# Reading the interface of a minibinder against HigA

The target is killer suppression protein HigA from Streptomycetaceae: MKILFGDGEVARICNDDDVRRSRYGPALASTIRRRLGEISAVTHLAELRRLPATRLRRHPDRGDGYLLISLGATADLLVRPRDDPAPALPDGRLDEHAVRALVVTAIVP

The starting design is an 89-residue minibinder: DKDFVKFMDNNDSTDDEVVDIFISHFVALTVDLSELIDTKKISKKDKKKYKKLLKKAAKSIDSDLSNKDNLKKGKKIYKKLVKVKDKIQ

Computed backbone of the complex, before any changes:
């Protein structure tokens, strides 16, 4: 699945191991690298749910389309579908099979 | 899958590039097989057995595969997944 970045700082963290290790320490940096690799390896968002460690879920306080992907006990990736509006099922829920690109907007505690 | 098994057997490196290629194939096969098990007509006994293997695969993917022992274990699990996929397709 294609990964885009919401800003330059997020892009540097996600694409530079020295930057993410310096910012977050080696353990969280390793988890970030691994999670990005898993997102890259799947075809669409529905496949990501088959990896339980991702704990893919809606953000509790943001509007529709914002999702959390676990980075372990201390952090999450905040993401959204690239498509705006996000693809929807007839009942209004997110069509995860149609989500083929994500924007990483932040790493959140 | 057969070509990638040969690549793994010929490549004992823990270089980041080799590990990243393996992770990509391991994740793709694990998610494909997880979906295949849910959609194919498979006996209850076999489905339980394959789901246990998929749990081991997911755990291995969540480990540090740059570690030589973890990579070796991951390669063994990957080969088992290939055999299961060949059997149920």
């Amino acid at each position: 699945m294609k990964i885009l970045f919401g800003d330059g700082e997020v892009a540097r963290i996600c694409n530079d191991d020295d930057v993410r290790r310096s910012r977050y320490g080696p353990a969280l940096a390793s988890t970030i690298r691994r999670r990005l690799g898993e997102i890259s390896a799947v075809t669409h968002l529905a496949e990501l749910r088959r990896l339980p460690a991702t704990r893919l879920r809606r953000h509790p306080d943001r509007g529709d389309g914002y999702l959390l992907i676990s980075l372990g006990a201390t952090a999450d990736l905040l993401v959204r579908p690239r498509d705006d509006p996000a693809p929807a099922l007839p009942d209004g829920r997110l069509d995860e099979h149609a989500v083929r690109a994500l924007v990483v907007t932040a790493i959140v505690p | 899958d057969k070509d990638f098994v040969k690549f793994m057997d010929n490549n004992d490196s823990t270089d980041d590039e080799v590990v990243d290629i393996f992770i990509s194939h391991f994740v793709a096969l694990t998610v494909d097989l997880s979906e295949l098990i849910d959609t194919k007509k498979i006996s209850k006994k076999d489905k339980k057995k394959y789901k246990k293997l998929l749990k081991k695969a997911a755990k291995s993917i969540d480990s540090d595969l740059s570690n030589k022992d973890n990579l070796k274990k991951g390669k063994k699990i990957y080969k088992k997944l290939v055999k299961v996929k060949d059997k149920i397709q």

The site on HigA is mostly helical and highly charged, with arginines (R33, R34, R35, R50) and glutamates (E38, E47) around nonpolar residues such as A41, L51 and A53. The binder meets it with helices 2 and 3. Structures and binding changes alike come from a computational model, with nothing measured. Each variant is made from, and compared with, the best design so far, called the working design.

## The contacts around target R34, R35 and R50

D62T changes a binder aspartate in helix 3 that forms salt bridges with target R34 and R35, makes a backbone hydrogen bond to R34, and rests against A53, close to the like-charged E38. The predicted result is a large loss of binding relative to the working design. No reliable pose emerges, probably because neutral threonine cannot replace the salt bridges.

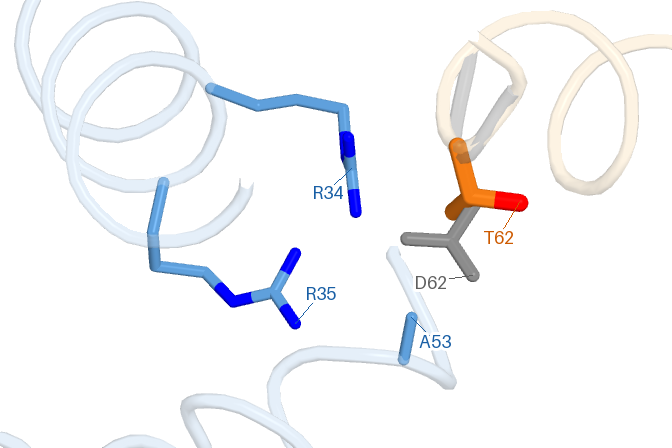
D62T overlaid on the earlier pose, with the old side chain gray, the new one orange, and target R34, R35 and A53 blue. Each close-up shows one of several predicted models, with close polar atoms joined by dashes; the text follows the consensus of the predictions, so the two can differ.

D38G removes the helix 2 side chain that forms a salt bridge with target R50. Relative to the working design, it makes a far poorer predicted binder. The complex becomes uncertain, plausibly because the charge pair is gone, and glycine may also loosen the helix.

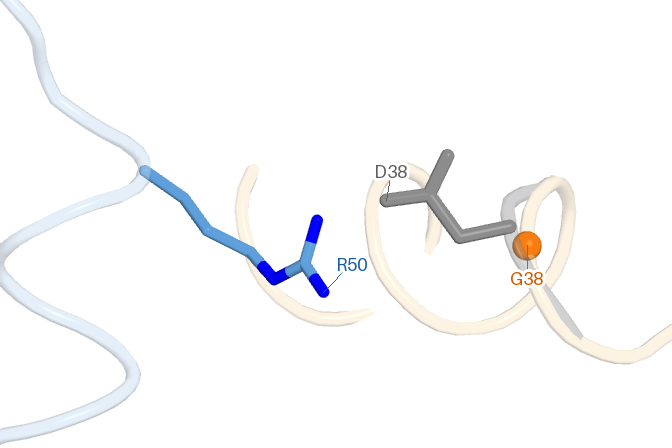
D38G overlaid on the earlier pose, beside target R50.

D62L puts a hydrophobic side chain in place of the aspartate paired with target R34 and R35. Following this mutation, modelled binding is sharply reduced. There are no trustworthy new contacts to inspect, but any packing leucine offers seems a poor trade for the charge.

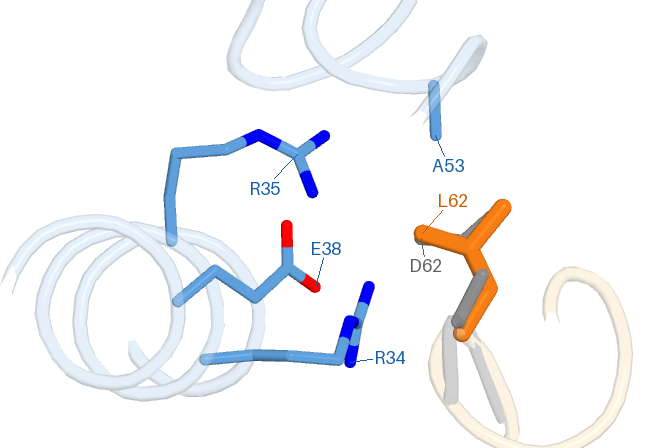
D62L overlaid on the earlier pose, with target R34, R35, E38 and A53.

S34V replaces a helix 2 serine that lies against target R50 and hydrogen bonds to it through both side chain and backbone. Checked in silico, it looks like a major downgrade. The binder has no clear placement, which may reflect the missing hydroxyl, the added branching, or both.

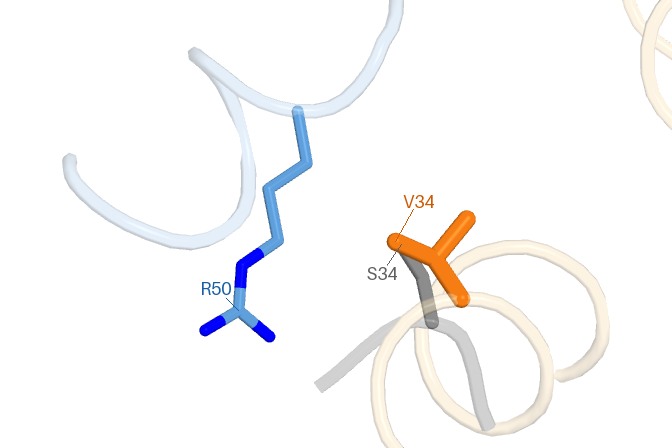
S34V beside target R50.

D38L swaps the binder's acidic partner for target R50 for a leucine. The computed result is a large loss of binding, with no dependable pose. Leucine suits helices well, so the missing charge is a likelier explanation than flexibility for both this variant and D38G.

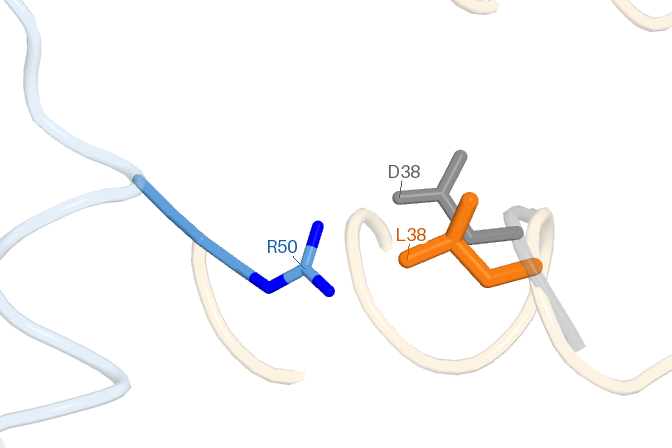
D38L overlaid on the earlier pose, beside target R50.

I61Q changes a helix 3 isoleucine that leans on target E38. It makes the design a poorer predicted binder, though the drop is less severe than the preceding ones. The pose is again uncertain; a flexible, polar glutamine may fill this space less snugly.

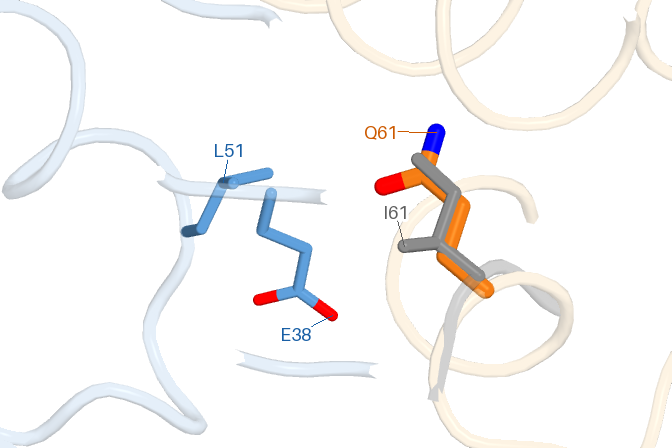
I61Q overlaid on the earlier pose, with target E38 and L51.

S34T keeps a hydroxyl where the binder's serine hydrogen bonds to target R50, and adds a methyl group. Following this mutation, predicted binding is greatly reduced, and no convincing complex forms. Threonine and valine both branch at the beta carbon, which suggests that crowding or helix strain matters even when the hydroxyl stays.

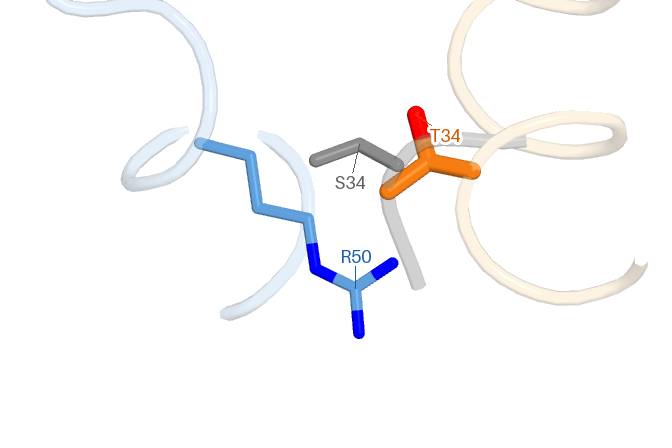
S34T beside target R50.

V27I and D62Y come together, changing a helix 2 valine that contacts target E38 and A41, and the aspartate bridging target R34 and R35. In silico, the pair looks like a major downgrade, without a settled pose. Losing D62 could account for this, so the effect of V27I remains unknown.

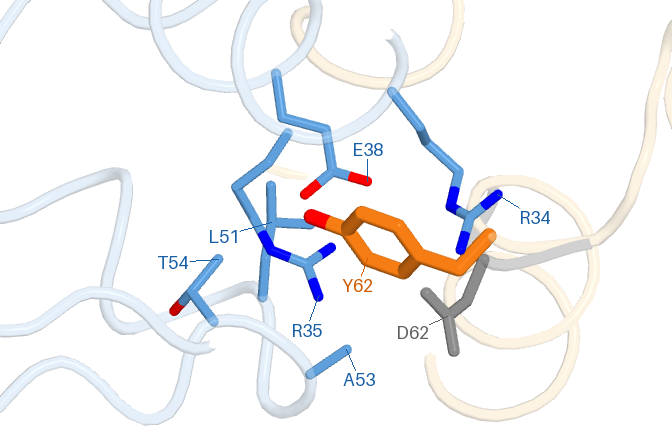
D62Y overlaid on the earlier pose, with target R34, R35, E38, L51, A53 and T54.

D62W alone puts a bulky aromatic ring where the aspartate meets those same arginines. The result is a large predicted loss, and the binder cannot be placed reliably. Small polar, aliphatic and aromatic replacements all fare badly, pointing to the carboxylate as the important feature.

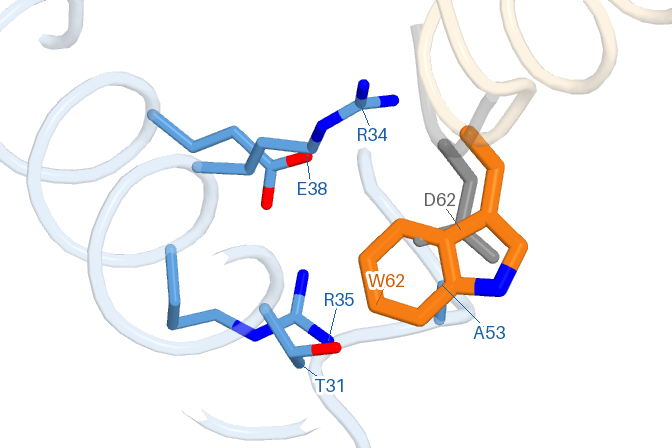
D62W among target T31, R34, R35, E38 and A53.

## Along the face of helix 2

V31I and E35K jointly change a binder valine touching target E47 and L51, and a binder glutamate close to the like-charged E47. They make an about equivalent predicted binder, and neither is kept. I31 now contacts target V42 and E47, while K35 lies against E47 and R50 and forms a salt bridge with E47. The contacts don't explain why that bridge brings no net gain.

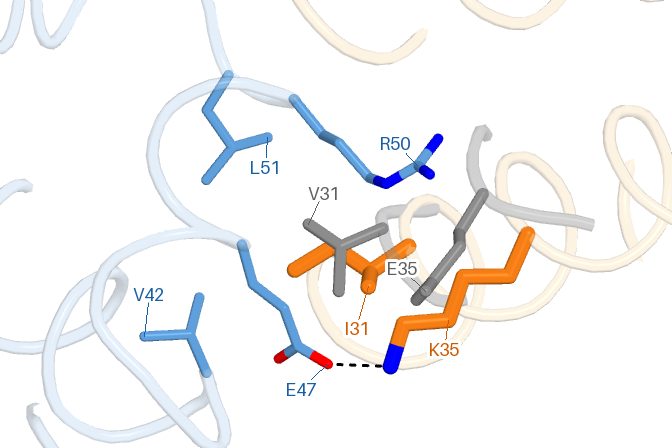
V31I and E35K with target V42, E47, R50 and L51.

V27R places a long, positive side chain where the binder's valine meets target E38 and A41. Following this mutation, modelled binding falls steeply, and the pose is unresolved. Arginine could in principle pair with E38, but this position may be too enclosed to hold it.

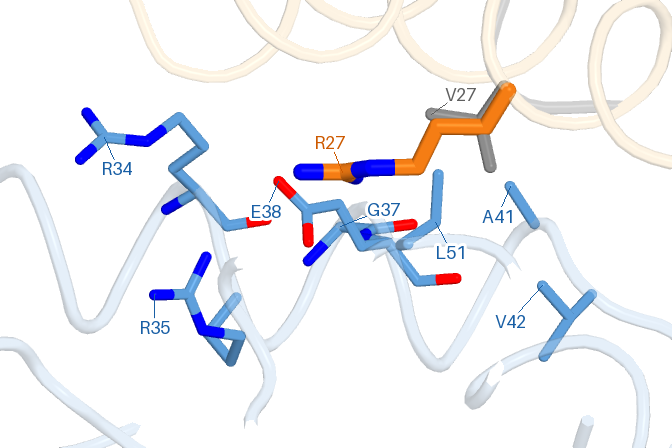
V27R overlaid on the earlier pose, with target R34, R35, G37, E38, A41, V42 and L51.

D38P substitutes proline for the binder aspartate paired with target R50. Checked in silico, it looks like a severe downgrade, with no credible pose. Proline may distort the helix, but like glycine and leucine it also forfeits the salt bridge. The working design is still the starting sequence.

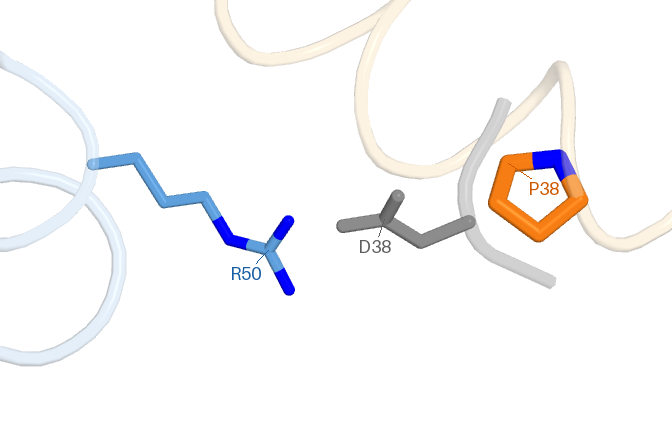
D38P beside target R50.

## Either side of target R34

I23L changes a helix 2 isoleucine that has no consistent contact with the target. The predicted result is a large gain in binding, and this variant becomes the working design. L23 now nestles against target R34. Moving the branch one carbon outward probably lets it reach the nonpolar part of the arginine, and leucine's preference for helices may help too.

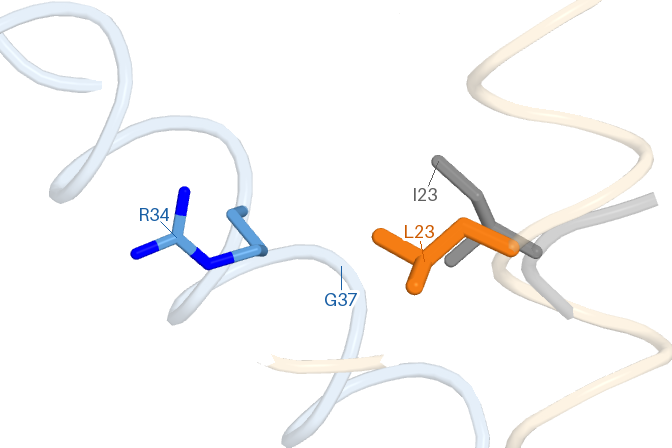
I23L with target R34 and G37.

S63T, added to I23L, alters a binder loop residue that only grazes target R34. It makes a better predicted binder and is carried forward. T63 still hardly reaches R34, although binder V31 picks up a contact with target R50. The local contacts don't explain the gain; threonine might steady the loop.

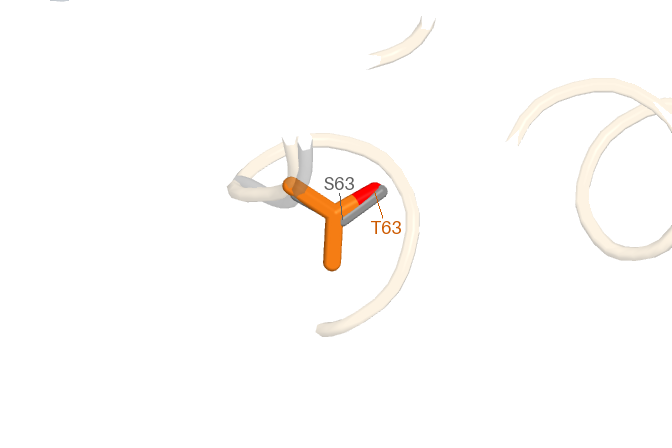
S63T, with no target residue near enough to be drawn.

## The patch around target E47

V31N puts a polar amide in place of a binder valine that now touches target V42, E47, R50 and L51. Following this mutation, predicted binding is greatly reduced, so valine stays. No well-defined complex results, perhaps because asparagine must shed water here without finding hydrogen bonds in return.

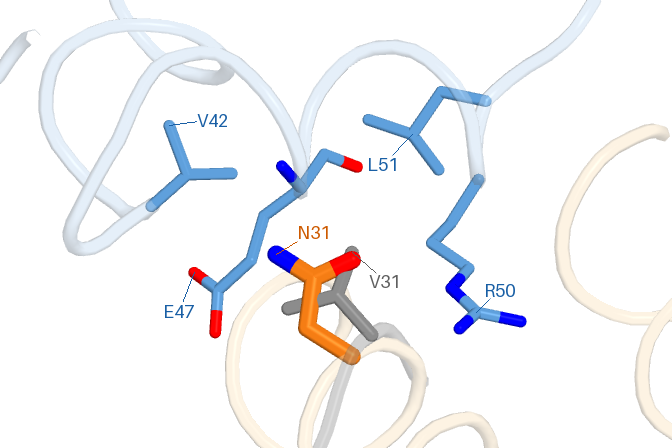
V31N overlaid on the earlier pose, with target V42, E47, R50 and L51.

A28R and E35I together change a helix 2 alanine that just brushes target A41, and the binder glutamate near target E47. In silico, the pair looks like an upgrade, and both are kept. R28 hydrogen bonds to target T43 and the backbone of A41, and forms a salt bridge with E47, while I35 rests against E47. Elsewhere, binder I61 and T63 gain backbone hydrogen bonds to target R34, and V31 loses touch with target V42. Giving E47 a positive partner while removing a repelling neighbour is a plausible explanation, but neither mutation can be credited alone.

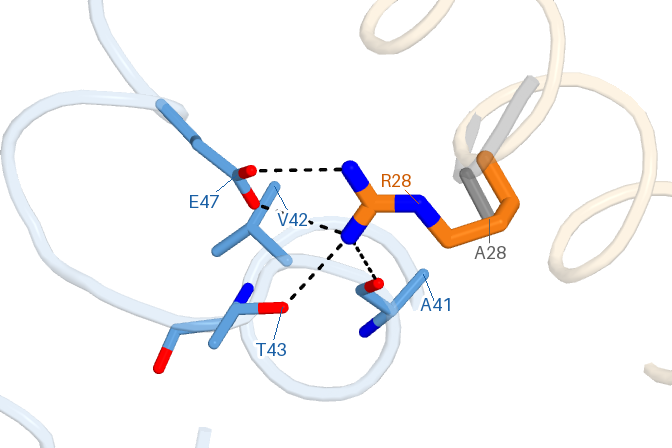
A28R with target A41, V42, T43 and E47.

## The whole interface

The best design overall carries I23L, A28R, E35I and S63T, and is predicted to bind far better than the start: DKDFVKFMDNNDSTDDEVVDIFLSHFVRLTVDLSILIDTKKISKKDKKKYKKLLKKAAKSIDTDLSNKDNLKKGKKIYKKLVKVKDKIQ

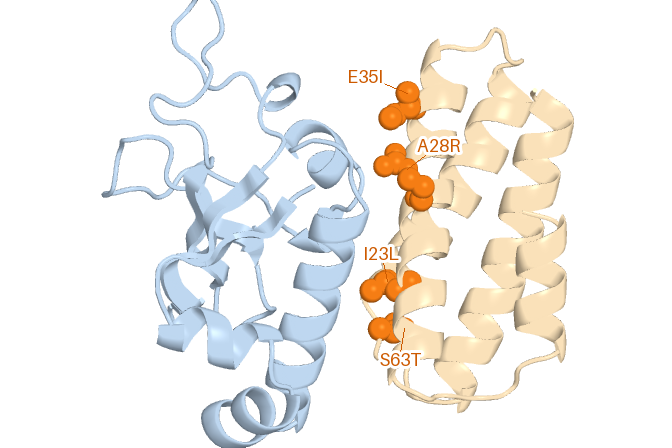
The whole final complex, with the target pale blue, the binder pale orange, and side chains that differ from the start as orange spheres.

The predictions favor a binder that meets HigA's arginines with acids: D62 for target R34 and R35, and D38 for target R50. Binder D16 and D20 also pair with target R33, though no variant tests them.

Between those charges, they favor nonpolar packing, with binder L23 against target R34 and G37, V27 against E38, A41 and L51, V31 against E47 and R50, and I61 against E38. Binder position 34 does best as a small serine, and loop position 63 prefers threonine to serine. Near target E47, the favored combination is arginine at binder position 28 with isoleucine at 35.

On the binder, the predictions argue against removing the charge at 38 or 62, beta-branching at 34, arginine at 27, and polar amides at 31 or 61.